Nanobody design against a Microbacterium endonuclease domain-containing protein

The site on this target, an endonuclease domain-containing protein from Microbacterium, mixes acidic and hydrophobic side chains across several helices and loops. That is an awkward surface to cover, because nonpolar groups gain from shedding water while charged groups pay for it. The binder is a nanobody (VHH) of 123 residues. Every structure and every effect of a swap described here is computed rather than measured.

Target sequence: MSVLDALIHASECVDDVDFVAAVDSALHLQLLTRRDLDRLFSAVRPAKRLLRRLVNGRAESGTETIVRLLAIRLGFRVEVQKYIDGVGRVDLLLDGWLVVECDSKAHHSSWDEQREDRRRDQELAKRGYASYRALAEDILFHLDRVEAALRGYLLVGRKQLAGV

Starting nanobody: QVQLVESGGGLVQAGGSLRLSCAASGFTFTPPSMGWYRQAPGKEREFVAAISIILLSPYYADSVKGRFTISRDNAKNTVYLQMNSLKPEDTAVYYCAVRTRLTISYSRRKYYWGQGTQVTVSS

Backbone model:
């Protein structure tokens, strides 16, 4: 079974968010070409074709896609794999100030890696960004925890706008 | 109706091995994500391992990396947890977890849990 055939089948079998996450992952892994993407969305039911607008091949993992789609639904403006000078690429930048890192790494986490993550968060804070690290297990099995955190940050943003 | 049937728990000496199984039935689609959690007495349920169509590779809690291996048989909708080099701190009730959708609202989450299987590791 080809990757394309498997994704056509998945469009019938999984929720829309999981489907978009699987498509993004396949694009990142270069298991789909752009022509394959056109064929995929021509083969799915018409009701599913609008999901193409949500596909973003820049996402590096399915967990990033899940959080991205959640953030969009909550009303955030979302940039994917944004470069921040002095920090590097971050998974998601929400409303231009909230960095969200999705823990999608297969290996994790030596004490050295945890310290490097804290130094990266410090560099973000120095530059006026807030940061939130979402756990892959929460994204997969407790998305309510991620949503609650993002809603808390949405309130922070609204308080800033309401201050006069 | 959705059923999760866990098996393979028991008593084992430290350094030993067990293989847990969880057969999932009653789903109209292949579950995209399956995994294991555990709960020791007096503690919160904690994540152990996950396998999902949206992950690049299986994902493990740091405490079990290198000792536990998760796998799945999609034809049987069954997830396995091979537990090697077991330690007394691995003693817990192990729960199979299945997620069938990502909910966009709090009220529509569909997480399914088995009844659990006891793993006891003696020193």
């Amino acid at each position: 079974m080809s990757v394309l055939d498997a994704l056509i089948h998945a469009s019938e079998c999984v929720d829309d968010v999981d489907f978009v996450a699987a498509v993004d992952s396949a694009l990142h892994l270069q298991l789909l070409t752009r022509r394959d993407l056109d064929r995929l969305f021509s083969a799915v039911r018409p009701a599913k074709r609008l999901l193409r607008r949500l596909v973003n091949g820049r996402a590096e993992s399915g967990t990033e896609t899940i959080v991205r789609l959640l953030a969009i639904r909550l009303g955030f403006r979302v940039e994917v794999q944004k470069y921040i000078d002095g920090v590097g690429r971050v998974d998601l930048l929400l409303d231009g100030w909230l960095v969200v890192e999705c823990d999608s790494k297969a290996h994790h986490s030596s004490w050295d890696e945890q310290r490097e993550d804290r130094r990266r968060d410090q560099e973000l804070a120095k530059r006026g960004y807030a940061s939130y690290r979402a756990l892959a297990e929460d994204i997969l099995f407790h998305l309510d925890r991620v949503e609650a955190a993002l809603r808390g940050y949405l309130l922070v943003g609204r308080k800033q706008l309401a201050g006069v | 109706q959705v059923q999760l049937v866990e098996s393979g728990g028991g008593l084992v000496q430290a350094g030993g091995s067990l293989r847990l199984s969880c057969a999932a039935s009653g789903f109209t689609f292949t579950p995209p994500s399956m995994g294991w959690y555990r709960q020791a007495p007096g503690k919160e349920r904690e994540f152990v391992a996950a396998i999902s169509i949206i992950l690049l590779s299986p994902y493990y809690a740091d405490s079990v990396k290198g000792r536990f291996t998760i796998s799945r048989d999609n034809a049987k909708n069954t997830v396995y947890l091979q537990m090697n080099s077991l330690k007394p701190e691995d003693t817990a009730v192990y729960y199979c977890a299945v997620r069938t959708r990502l909910t966009i609202s709090y009220s529509r989450r569909k997480y399914y849990w088995g009844q659990g299987t006891q793993v006891t590791v003696s020193s």

Residues are numbered sequentially along each chain, not by an antibody scheme. Each design makes one swap in the baseline, which is the best nanobody so far.

Design 1. P32D, in CDR1, is assessed, and the binder is predicted to underperform the baseline. Neither this design nor the starting nanobody can be placed reliably on the target, so contacts cannot explain the result. The swap trades a rigid, nonpolar ring for a negative charge, and either change could matter. P32 stays.

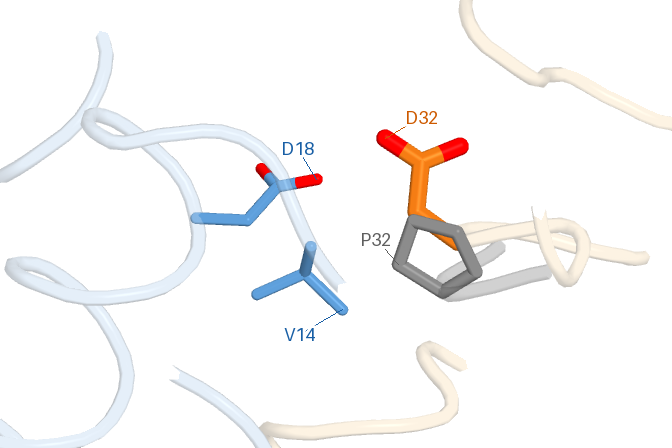
P32D near target V14 and D18, with the old side chain in gray, the new one in orange and target residues in blue. In every panel, a dashed line is a polar contact in that particular model; the text goes by what most predictions agree on, which may be fewer bonds.

Design 2. G35S is under evaluation, and the resulting nanobody is modelled as a looser binder than the baseline. Serine adds a small polar side chain at the end of CDR1 and narrows the backbone's options. With the binding geometry still uncertain, the cause is open, and G35 is kept.

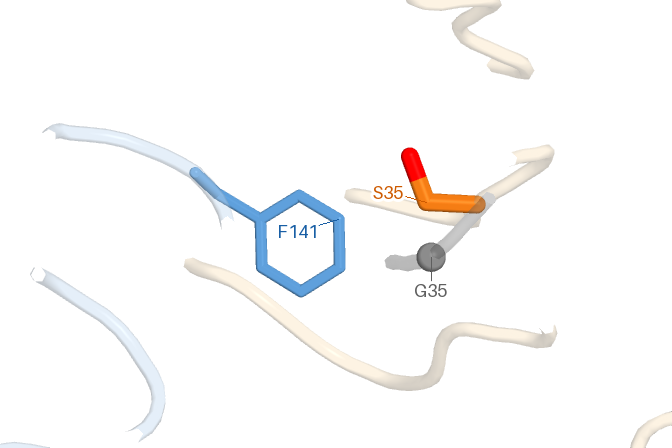
G35S, shown with target F141.

Design 3. F29S vs. the baseline: about equivalent in predicted binding. CDR1 gives up a large aromatic ring with little consequence, but neither version settles into a dependable pose, so this says little about what the ring could contribute. The baseline keeps F29.

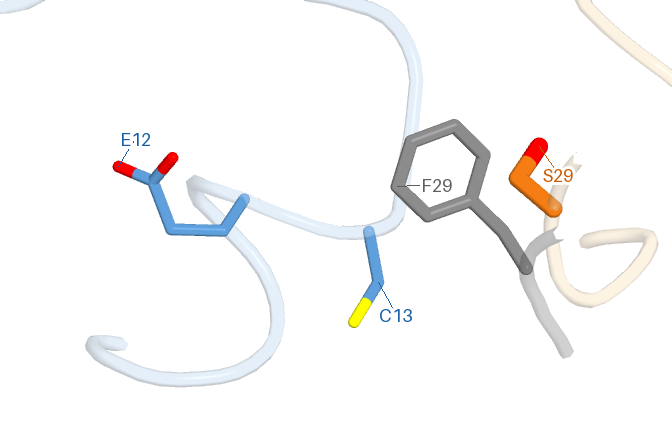
F29S, shown with target E12 and C13.

Design 4. The computed annotation for A50G is affinity-reducing. The swap removes a methyl group from CDR2 and may make its backbone more mobile, though there is no trustworthy complex against which to check that idea. A50 stays.

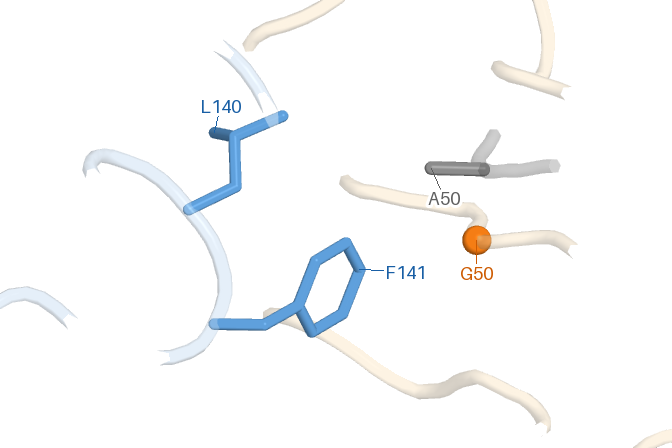
A50G, shown with target L140 and F141.

Design 5. The P32L swap is predicted to hurt binding, and the pose remains unresolved. A charged and a hydrophobic replacement both fall short at this CDR1 position, which suggests that proline's shape or backbone restraint matters more than polarity. P32 is retained.

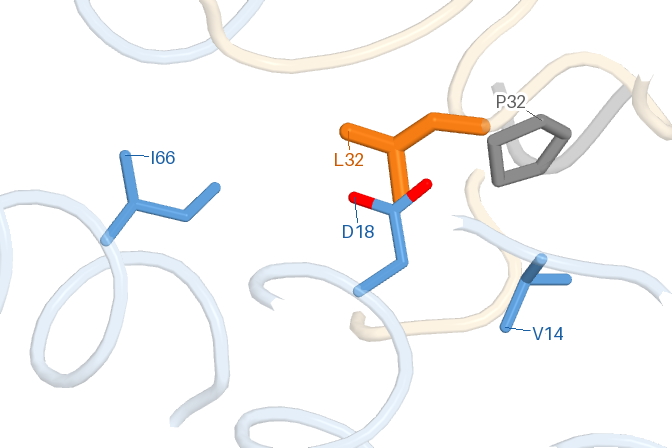
P32L, shown with target V14, D18 and I66.

Design 6. On assessment of I54N, the modelled binder underperforms the baseline. A polar amide replaces a branched hydrocarbon in CDR2. Lost hydrophobic surface is a possible cause, but neither residue has contacts that can be assigned with confidence. The swap is dropped.

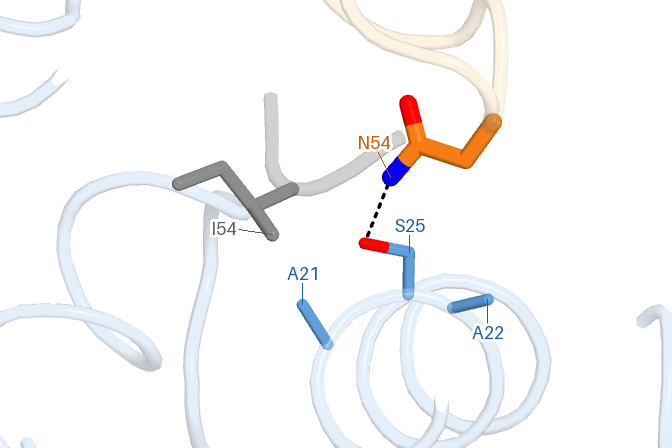
I54N, with the old binder laid onto the new pose, shown with target A21, A22 and S25.

Design 7. With L55T under evaluation, the nanobody is expected to bind more loosely than the baseline. Threonine is shorter and more polar than this CDR2 leucine and offers less surface to bury, although the placement is too uncertain to confirm that explanation. L55 stays.

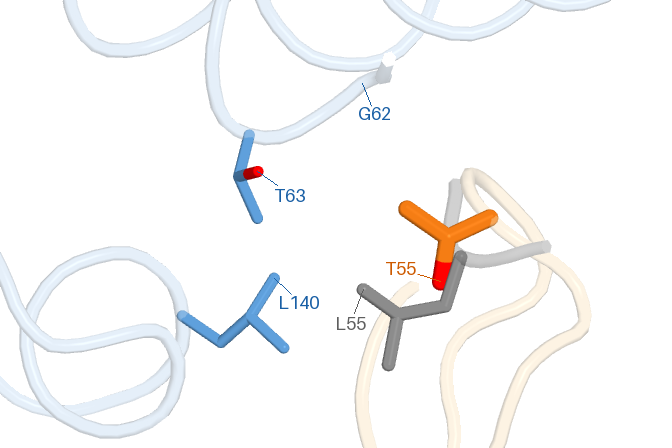
L55T, shown with target G62, T63 and L140.

Design 8. R99E vs. the baseline: weaker, by prediction. The swap turns a positive charge in CDR3 into a negative one, which plausibly suits an acidic site poorly. That inference rests on composition alone, since neither version docks convincingly. R99 is kept.

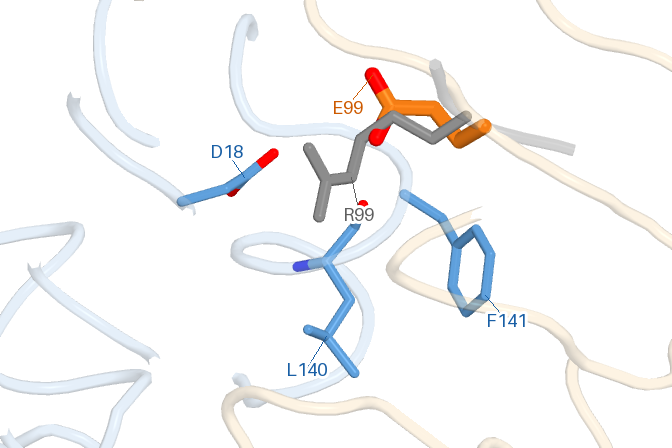
R99E, shown with target D18, L140 and F141.

Design 9. The computed annotation for I54P is strongly affinity-enhancing. The nanobody now takes up a well-defined pose, in which P54 of CDR2 rests against target D18 and I66 while its backbone hydrogen-bonds to target S25. Proline restricts backbone rotation in a way that isoleucine and asparagine do not, so it may hold the loop in a shape that fits these helices. This design becomes the baseline.

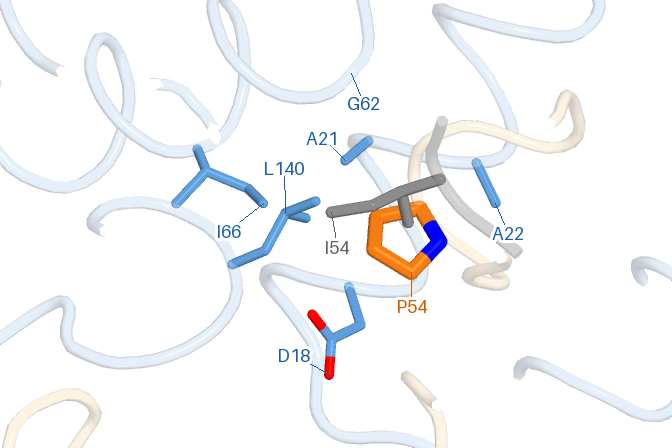
I54P, shown with target D18, A21, A22, G62, I66 and L140.

Design 10. I53V is assessed, and the binder is predicted to underperform the baseline by a wide margin. I53 in CDR2 lies against target V14, whereas with valine the whole complex loses its reliable pose. Valine is only one carbon smaller, so the extra reach of isoleucine appears important for seating the loop. I53 stays.

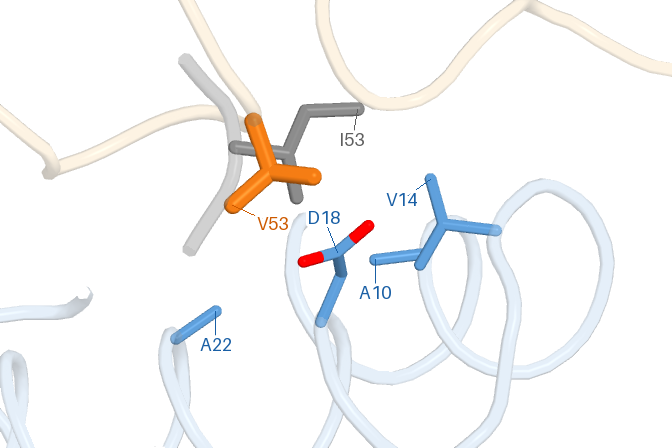
I53V, shown with target A10, V14, D18 and A22.

Design 11. The swap under evaluation is R99K, and it gives a looser predicted binder than the baseline. R99 in CDR3 forms a salt bridge with target D18, hydrogen-bonds to the backbone of target L140 and leans on target F141. Lysine keeps only the salt bridge. Positive charge alone therefore seems insufficient, probably because arginine's flat guanidinium group can engage several partners at once. R99 is retained.

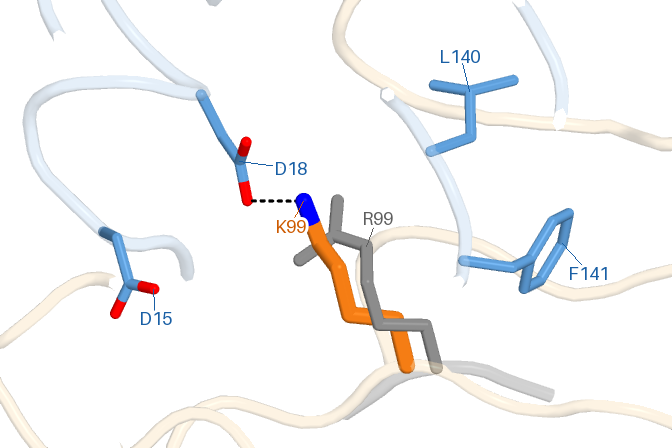
R99K, shown with target D15, D18, L140 and F141.

Design 12. P54V vs. the baseline: weaker in the model. Valine keeps this CDR2 position's contacts with target D18, I66 and S25, reaches target A21 and G62, and adds a hydrogen bond between its backbone and that of G62. Elsewhere, binder F29, L56 and Y59 pick up target E12, L29 and A106, respectively. Binder L55 loses target G62, binder L56 loses target A22, and binder D62 moves away from the like charge of target E113. These exchanges do not clearly explain the drop. Proline outperforms isoleucine, asparagine and valine here, which points to backbone restraint, and P54 stays.

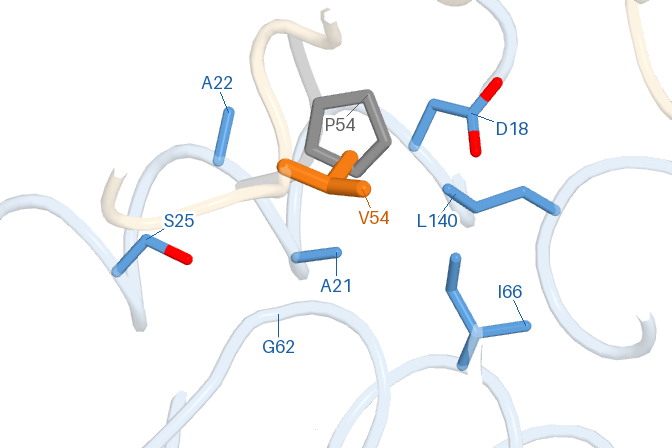
P54V, shown with target D18, A21, A22, S25, G62, I66 and L140.

Design 13. The computed annotation for S33V is affinity-enhancing. S33 in CDR1 touches target F141, while valine covers both L140 and F141. Binder F47 also comes against target F141, and binder R101 against target D15. Replacing a hydroxyl-bearing side chain with a branched hydrocarbon likely gives this hydrophobic patch a better partner. S33V joins I54P in the baseline.

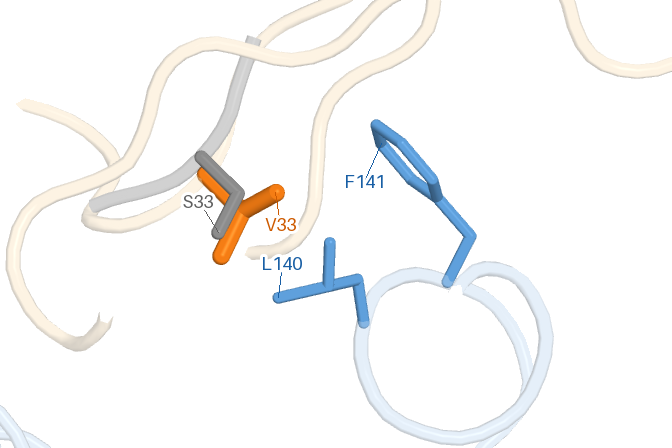
S33V, shown with target L140 and F141.

Design 14. The Y111L swap is predicted to help binding. Y111 in CDR3 contacts target F141 and H142 and hydrogen-bonds to the backbone of target L143, whereas leucine meets only F141. Alongside this, binder R99 regains contact with target F141, binder R101 gains a hydrogen bond to the backbone of target E12, and binder K65 approaches the like charge of target K105. The contacts at position 111 do not themselves explain the gain, but the smaller side chain may let the rest of CDR3 sit better. Y111L is carried forward.

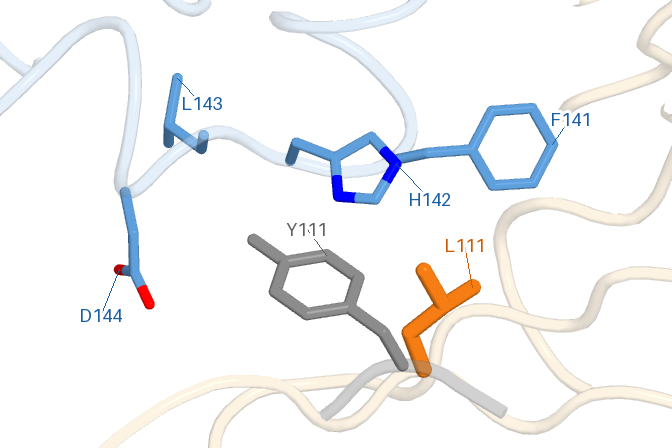
Y111L, shown with target F141, H142, L143 and D144.

Design 15. A97I is assessed, and the modelled binder performs about like the baseline. At the base of CDR3, both alanine and isoleucine touch target F141. The larger side chain seems to be tolerated but finds no new partner, and the baseline keeps A97.

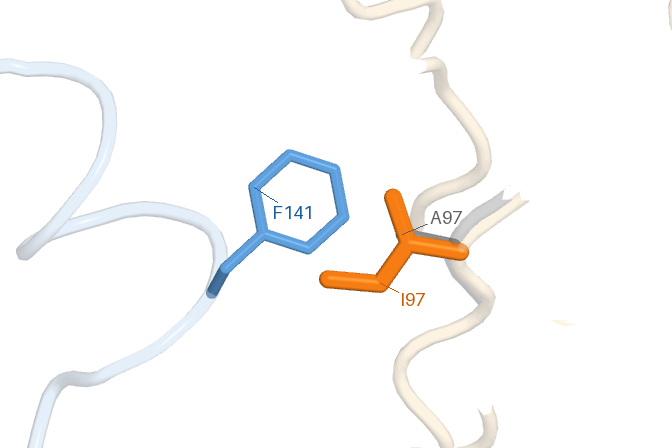
A97I, shown with target F141.

Design 16. L55Y is under evaluation, and the nanobody is expected to bind far more loosely than the baseline. L55 in CDR2 nestles against target G62, T63 and L140. Tyrosine instead lies against target V3, A6, L7, A26 and L31, in a shifted pose. Binder I53 gains target D18 and A22, and binder L56 gains target A21, but P54 loses its hold on target D18, S25 and I66. The ring is probably too bulky for the leucine's niche. Since threonine also fares poorly, a medium-sized aliphatic group appears to fit best, and L55 stays.

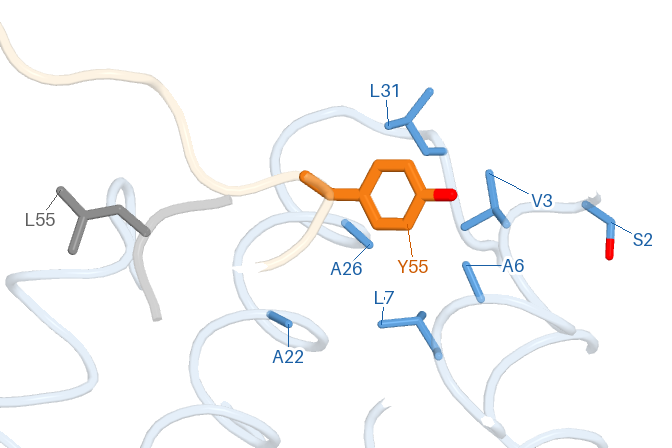
L55Y, with the old binder laid onto the new pose, shown with target S2, V3, A6, L7, A22, A26 and L31.

Design 17. R101K vs. the baseline: weaker in predicted binding. R101 in CDR3 runs along target C13, V14 and D15 and hydrogen-bonds to the backbone of target E12 and C13. Lysine only grazes D15. The charge is unchanged, so the loss likely reflects arginine's longer reach and its ability to donate hydrogen bonds to neighboring carbonyls. R101 is kept.

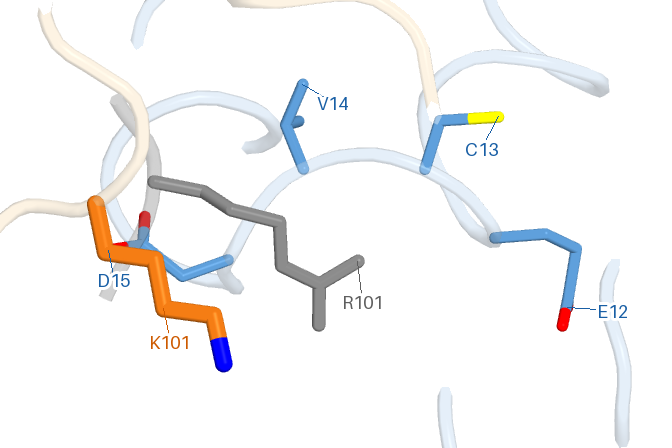
R101K, shown with target E12, C13, V14 and D15.

Design 18. The computed annotation for Y59N is strongly affinity-reducing. Y59 in CDR2 rests on target A136. Asparagine touches both A136 and target L140, but the nanobody shifts, and P54 again parts from target D18, S25 and I66. The aromatic ring may brace the orientation that keeps CDR2 seated, a role its modest direct contact would not reveal. Y59 stays.

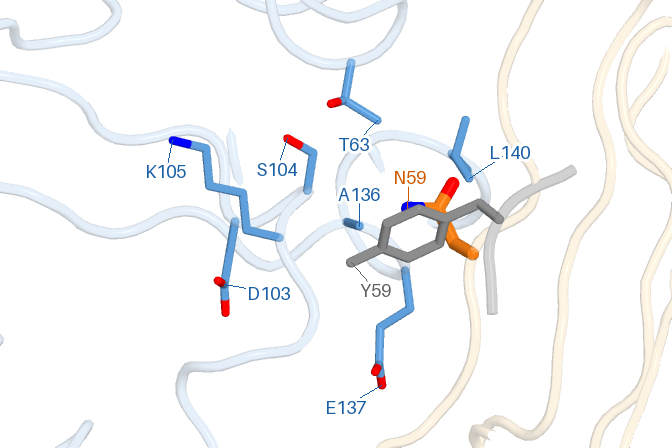
Y59N, shown with target T63, D103, S104, K105, A136, E137 and L140.

The best nanobody overall is design 14, which carries S33V, I54P and Y111L. It is predicted to bind far better than the starting sequence, and its interface is modelled with confidence.

Final nanobody: QVQLVESGGGLVQAGGSLRLSCAASGFTFTPPVMGWYRQAPGKEREFVAAISIPLLSPYYADSVKGRFTISRDNAKNTVYLQMNSLKPEDTAVYYCAVRTRLTISYSRRKLYWGQGTQVTVSS

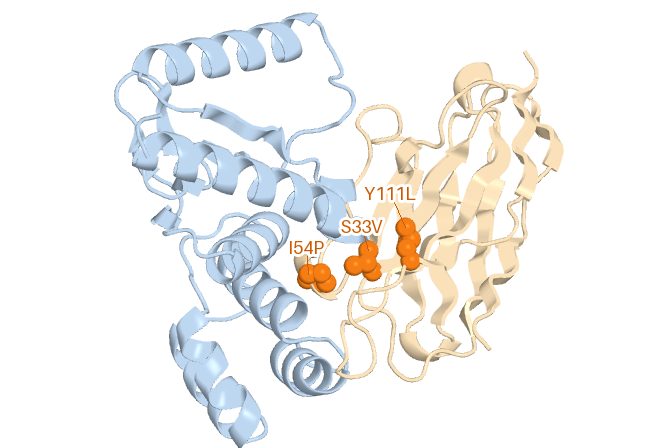
The whole final complex, with the target in pale blue, the binder in pale orange and the side chains that differ from the start as orange spheres.

Against this target, the predictions favor above all a restrained, hydrophobic CDR2. Proline at binder position 54 gives the largest gain and sits at target D18, S25 and I66. Around it, they favor isoleucine at 53 against target V14, leucine at 55 against target G62, T63 and L140, and tyrosine at 59 against target A136.

They also favor compact nonpolar cover for target L140 and F141, with valine at binder position 33 and leucine at 111. Binder Y37, F47, A50 and A97 complete the surroundings of F141, though the first two are untested and extra bulk at 97 brings no benefit. Along the acidic stretch from target E12 to D18, arginine is preferred at binder positions 99 and 101, where it combines positive charge with packing and hydrogen bonds to the target backbone. Binder P32, against target V14 and D18, is also worth keeping.

The predictions argue most strongly against shortening I53, putting a bulky ring at 55 or replacing Y59 with a small polar residue, each of which disrupts the pose. They also disfavor lysine at 99 or 101, an acid at 32 or 99, and, in the starting nanobody, G35S and A50G. Added contacts at a single position are a poor guide here, and the favored side chains appear to be those that let CDR2 and CDR3 stay seated together.